# Substitutions in a minibinder against a Variovorax MXAN-0049 domain protein

The target was the immunity MXAN-0049 protein domain-containing protein from an unclassified Variovorax.

Target sequence: MNFQYWGGVSLADQYPSLEFDVSDSPDSPRGLVDFMRSLHIDIVSRKLAAALQLVGAEVELFPVAVSYNGSKFDGQQFFALNSLMRPRALDLRKSDVDLDEELGDVLVARKIVLDESGIANLNWLVVDELNKIAVSAKVIDAISLSGCTGCAFSEPGSISR

Starting binder sequence: MSPYAFLYYGADRSVSVSIVVMNQGKKKTVRITATYNADDPDDVRYSPEGENVKRAKKKGKQLIITFVDDDGNESDVHIPLN

Backbone model:
Amino acid sequence: MNFQYWGGVSLADQYPSLEFDVSDSPDSPRGLVDFMRSLHIDIVSRKLAAALQLVGAEVELFPVAVSYNGSKFDGQQFFALNSLMRPRALDLRKSDVDLDEELGDVLVARKIVLDESGIANLNWLVVDELNKIAVSAKVIDAISLSGCTGCAFSEPGSISR
Amino acid sequence: MSPYAFLYYGADRSVSVSIVVMNQGKKKTVRITATYNADDPDDVRYSPEGENVKRAKKKGKQLIITFVDDDGNESDVHIPLN
Repeated sequence: MNFQYWGGVSLADQYPSLEFDVSDSPDSPRGLVDFMRSLHIDIVSRKLAAALQLVGAEVELFPVAVSYNGSKFDGQQFFALNSLMRPRALDLRKSDVDLDEELGDVLVARKIVLDESGIANLNWLVVDELNKIAVSAKVIDAISLSGCTGCAFSEPGSISR
Repeated sequence: MSPYAFLYYGADRSVSVSIVVMNQGKKKTVRITATYNADDPDDVRYSPEGENVKRAKKKGKQLIITFVDDDGNESDVHIPLN
């Protein structure tokens, strides 16, 4: 199967059932959070999924099974999240970057400026040049008001993480 | 000031997922454990498990999974990464 998650293409009729095991140190267990990184697609809680749907974020959500340190987790439903939008979203005139000649991906970023007018109608997108999720203020507010954990935000002008 | 922010992960853990891939015309199940570094999101270790799986290595935006058959011939499968 060709995995094209975050490709800007709907997977509604093709998404396989997936199972994830999230683990941490037995000496310092932290539990599950509402937004979790995965190999090829992100995992979101029901609470985060609902917040994103309410504000019309451009995502698809697919039920997945999650276990924690080898034990099935029955506390709530989790979802794999697919982004429906993956535009070229950098303002290259104002950004200071080195691009890959063939793919146009950012190799070095000294200053990142988003093409805000070009993406103004989007609430959730993958910035194609960076392979990073960008979200609108509306989404940020929805995440904050819902009390979701596991989300971190940075200003686009920051150079690294 | 931009009305947008980058969203990233506030807590890093090891996450294992079993995926089904096509290799040499056959479906193969590979369990991949990704171990993330909270201080450096680009520093990720990938540990594959599965029949005839030799290694998994990041190259750009992809994970390359290498299988080896009984004759020692290698073949690769490419998985897009987040």

All structures and binding outcomes described here were predicted by computation, and none was measured.

## Step 1: S16Y + M22L

Introducing S16Y + M22L gave a decline in predicted binding relative to the starting design, which was retained. Binder Y16 kept the serine's backbone hydrogen bond with target D21 and added packing against it. Binder position 22 had no persistent target contact as either residue. These contacts did not explain the decline.

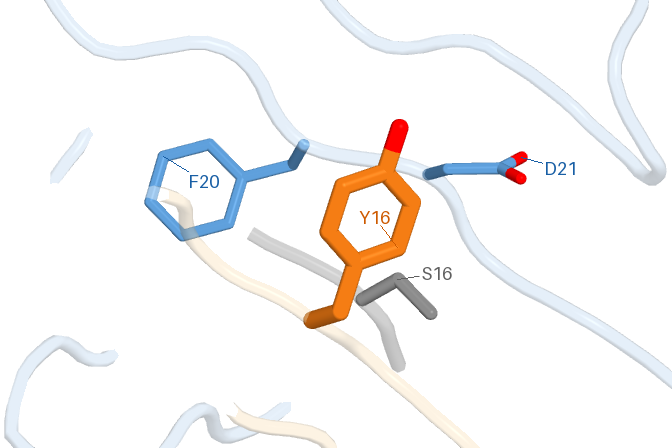
S16Y beside target F20 and D21, with the old side chain in gray, the new one in orange and target residues in blue. Throughout, dashed lines are the polar contacts of just the one model drawn; the text counts only contacts that most of the models share.

## Step 2: D12Q + L81A

With D12Q + L81A, predicted binding rose sharply, and this became the best design so far. Binder Q12 preserved a backbone hydrogen bond to target R30. Near the binder's C-terminus, A81 gave up the leucine's packing on target L39 and formed a backbone hydrogen bond to target N131, while binder I19 gained packing on L39. The smaller side chain may have let the tail settle differently, but neither substitution was tested alone.

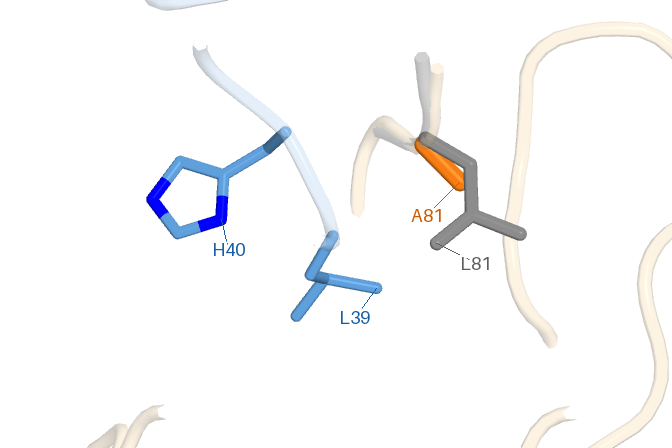
L81A with target L39 and H40.

## Step 3: P3V + F6Y + L7P + S14N

For P3V + F6Y + L7P + S14N, modelled binding held roughly steady against the best design so far, and the set was not adopted. The pose shifted, however, as the binder's first strand slid along the target. Binder V3 paired with target V135 instead of A137, and binder Y6 with target A152 instead of S154. Binder P7 lost the leucine's hydrophobic cluster except for target F35, and also met target R37. Binder N14 added a hydrogen bond to target S23. The new pairings may have offset the losses.

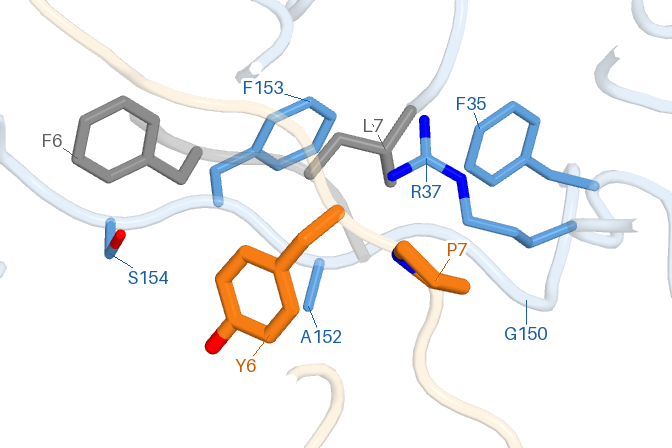
F6Y and L7P with target F35, R37, A152, F153 and S154, the old binder laid onto the new pose.

## Step 4: L7P + H78R

L7P + H78R made predicted binding weaker and was discarded. Binder L7 had packed among target F35, W124, I133, V135, C151 and F153. Proline lost W124 and C151 and, lacking an amide hydrogen, the backbone bond with I133. Binder position 78 had no lasting contact before or after. The proline was the likelier cause, here without the compensating shift seen in step 3.

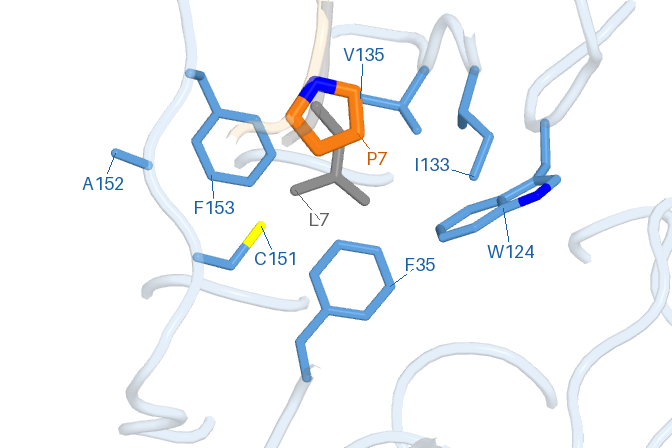
L7P among target F35, W124, I133, V135, C151 and F153.

## Step 5: F6L + R13Y

Introducing F6L + R13Y gave an improvement in computed binding, and both were carried forward. Binder L6 touched less of the target than phenylalanine had, packing on A134 and I159, but kept its backbone bond with target S154. In the binder's second strand, R13 had formed a salt bridge with target D24 while lying close to the like-charged target R30. Y13 instead packed on target M36 and hydrogen-bonded to the backbone of target R37. Relief of charge repulsion may have contributed, although the two effects were not separated.

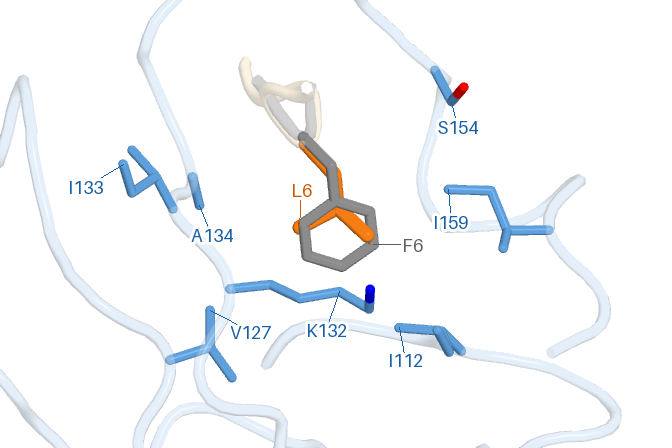
F6L with target I112, K132, A134, S154 and I159.

## Step 6: P3A + Y4M + V21Q + D40S

With P3A + Y4M + V21Q + D40S, predicted binding fell steeply, and the set was dropped. Binder Y4 had combined hydrophobic packing with hydrogen bonds to the backbone of target I119 and L122. Methionine packed in the same area but had no hydroxyl to make those bonds. Binder A3 lost the proline's backbone pairing with target A137, while binder positions 21 and 40 were marginal to the interface. A loosened N-terminal anchor was a plausible explanation.

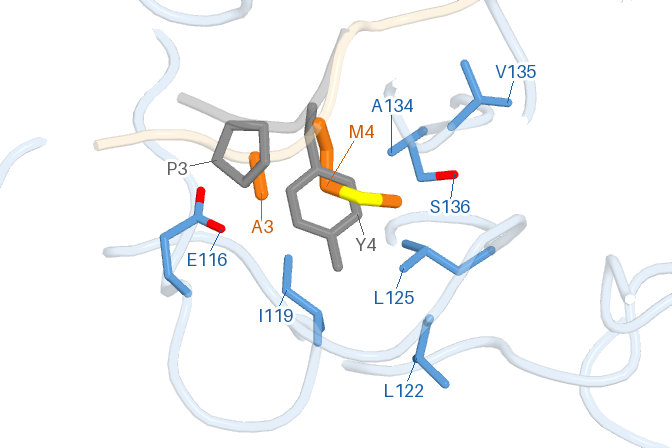
Y4M and P3A with target E116, I119, L122, L125 and V135.

## Step 7: M1Q + Q12D + S16E + Q62H

For M1Q + Q12D + S16E + Q62H, modelled binding improved over the best design so far, which this variant replaced. Binder H62 gained packing on target W6, binder A81 gained a backbone bond to W6, and binder L6 reached target I112 and K132. Binder positions 1 and 12 had little or no contact. Binder E16 kept its backbone bond with target D21 but brought like charges together. The added contacts may have outweighed that repulsion, though no single substitution could be credited.

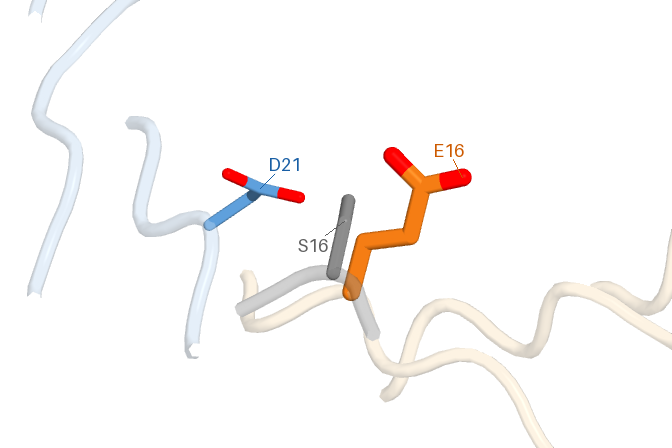
S16E beside target D21.

## Step 8: E16V + I19F

E16V + I19F made no appreciable difference to predicted binding and was not kept. Binder V16 removed the like-charge pairing with target D21 and preserved the backbone bond. Binder F19 packed on target L39 and H40, which isoleucine had only grazed. The loss of the bond from binder A81 to target W6 may have cancelled these apparent gains.

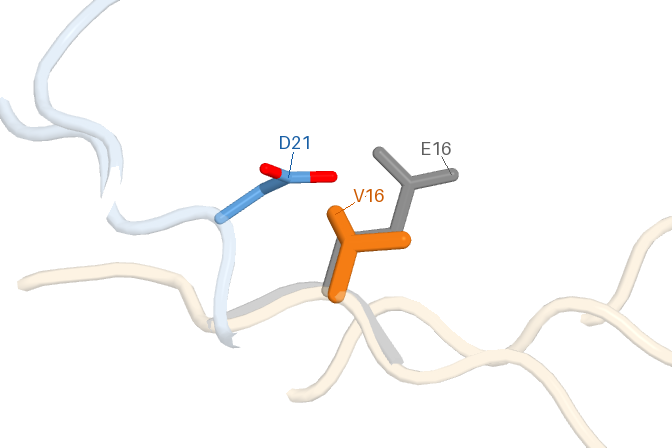
E16V beside target D21.

## Step 9: L7N + S18D

Introducing L7N + S18D gave a decline in computed binding, so neither was retained. Binder N7 left the leucine's hydrophobic cluster and hydrogen-bonded to target A152 and S154, while binder Y4 lost some packing. Binder D18 lost only a faint contact with target H40. A polar amide was probably a poor match for the nonpolar site that leucine had filled.

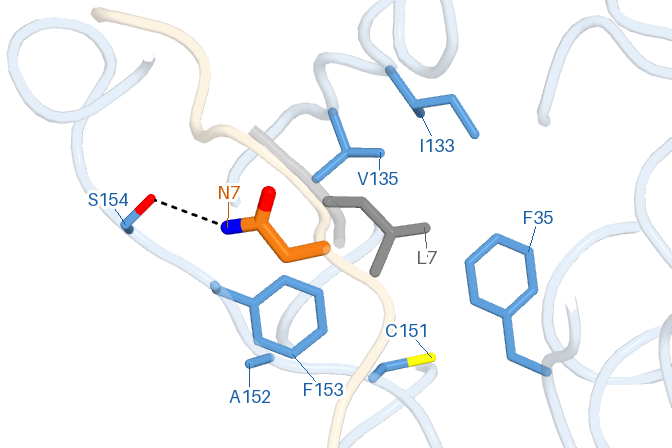
L7N with target F35, I133, V135, A152, F153 and S154.

## Step 10: G10K + V20A

With G10K + V20A, predicted binding went down, and the pair was discarded. In the loop after the binder's first strand, K10 kept the backbone bond with target G150 and added packing on G150 and target A152. Binder position 20 only brushed the target's N-terminus as either residue. Binder Y4 and L6 lost packing on target L122 and I112, respectively, but other contacts formed. The loop may have needed glycine's flexibility, although the contacts did not establish this.

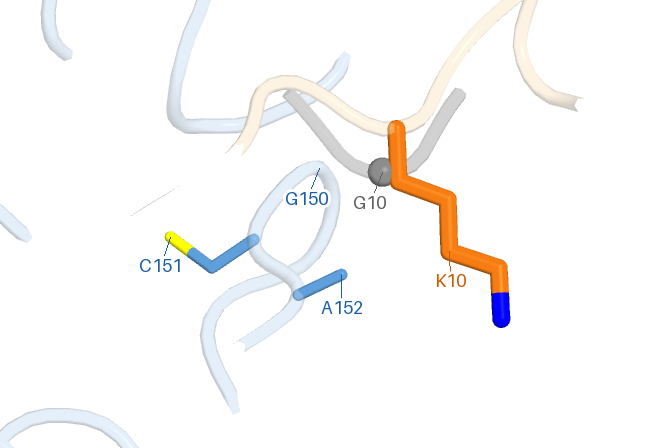
G10K with target G150, C151 and A152.

## Step 11: P3R + Y8V + Y13L + L63K

For P3R + Y8V + Y13L + L63K, modelled binding deteriorated greatly, and the set was dropped. No reliable pose emerged, so new contacts could not be assessed. All the replaced binder residues had engaged the target: P3 at E116 and A137, Y8 at K132, A152 and S154, Y13 at M36 and R37, and L63 at L39. Disturbing these sites together, including placing a charge at a hydrophobic contact, may have been too much to accommodate.

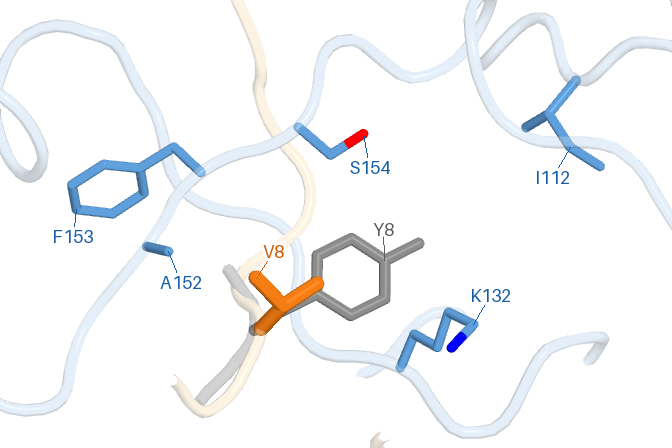
Y8V with target I112, K132, A152, F153 and S154.

## Step 12: S18V + P80K

S18V + P80K left predicted binding essentially unchanged and was not adopted. Binder V18 only skimmed target H40, as serine had. Binder K80 preserved the proline's packing on target Q4 and W6 and added a backbone bond to Q4. Both positions appeared tolerant of these replacements.

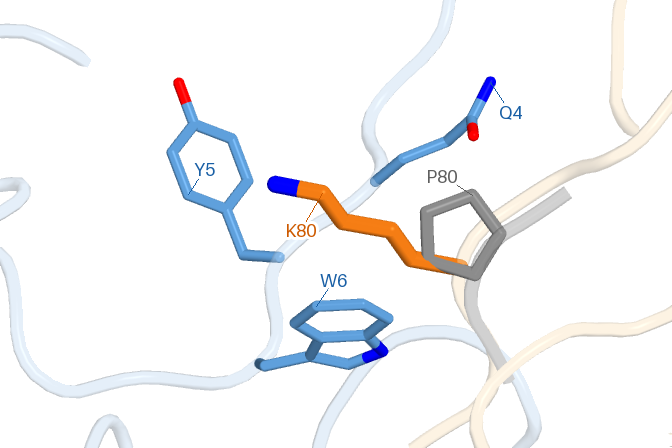
P80K with target Q4, Y5 and W6.

## Step 13: Y9E + Y13R + A81I + N82R

Introducing Y9E + Y13R + A81I + N82R gave a decline in predicted binding, and none was kept. Binder E9 added contact with target M36 and the backbone of target R37. Binder R13 regained the salt bridge with target D24 but lost the tyrosine's contacts with M36 and R37. Binder I81 packed on target L39 and lost the bond to target W6. Binder R82 formed a salt bridge with target D42, but replaced the asparagine's hydrogen bond to R37 with a like-charge approach. That repulsion, or the partial reversal of steps 2 and 5, could have been responsible.

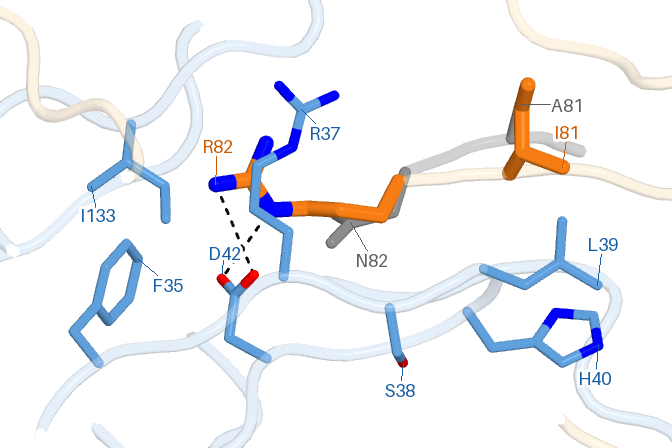
N82R and A81I with target R37, S38, L39, H40 and D42.

## Step 14: A5S + L6I

With A5S + L6I, computed binding stayed about level, and the best design so far was retained. Binder S5 kept the backbone bond with target V135. Binder I6 lost target I112 but still packed on target K132 and A134 and paired with target S154. These conservative changes preserved the strand pairing, which probably explained the tolerance.

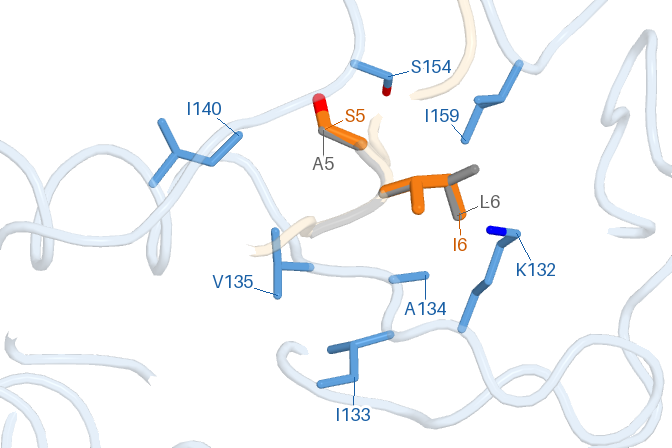
L6I and A5S with target K132, A134, V135 and S154.

## Step 15: Y9R + E16S + V20P + A34R

For Y9R + E16S + V20P + A34R, predicted binding deteriorated against the best design so far, and the set was discarded. Binder R9 packed on target R37 as tyrosine had, and binder S16 kept the backbone bond with target D21. Binder R34 gained packing on target S38, while binder P20 remained peripheral. Binder Y13 lost its bond to R37. Added positive charge near R37 or a proline within the second strand may have been unfavorable, but the contacts did not single out a cause.

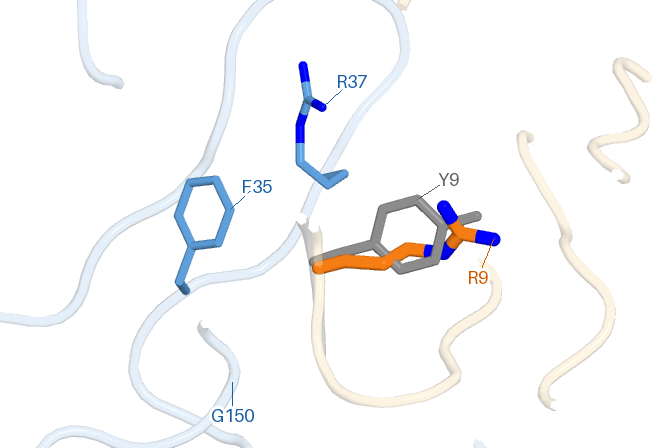
Y9R with target F35, R37 and G150.

## The final design

The best design overall came from step 7 and was predicted, with a confident interface, to bind far better than the start. It carried M1Q + F6L + R13Y + S16E + Q62H + L81A, position 12 having returned to aspartate.

Final binder sequence: QSPYALLYYGADYSVEVSIVVMNQGKKKTVRITATYNADDPDDVRYSPEGENVKRAKKKGKHLIITFVDDDGNESDVHIPAN

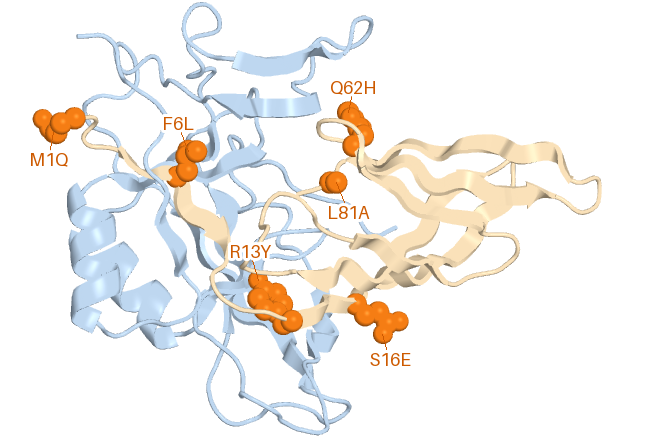
The whole final complex, with the target in pale blue, the binder in pale orange and side chains that differ from the start as orange spheres.

## What the predictions favored

The predictions favored a binder whose first strand paired with the target backbone around I133–A137 and G150–S154, and whose second paired with target D21 and S23. The best-supported side chains were binder Y4, combining ring packing with hydrogen bonds to target I119 and L122, and binder L7, filling the hydrophobic site around target F35, W124 and F153. Binder position 6 accepted leucine or isoleucine. The best design also kept binder P3, Y8 and G10, and placed Y13 against target M36.

Elsewhere, the favored arrangement had nonpolar binder V17, I32 and L63 against target L39, binder H62 against target W6, a small residue at binder position 81, and a neutral hydrogen-bonding N82 between target R37 and D42.

Changes to avoid included losing the hydroxyl at binder position 4, a polar residue at 7, proline at 7 unless the strand could re-pair, and positive charge near target R30 or R37. Because every step combined substitutions, these preferences remained inferences, and extra contacts alone did not reliably improve predicted binding.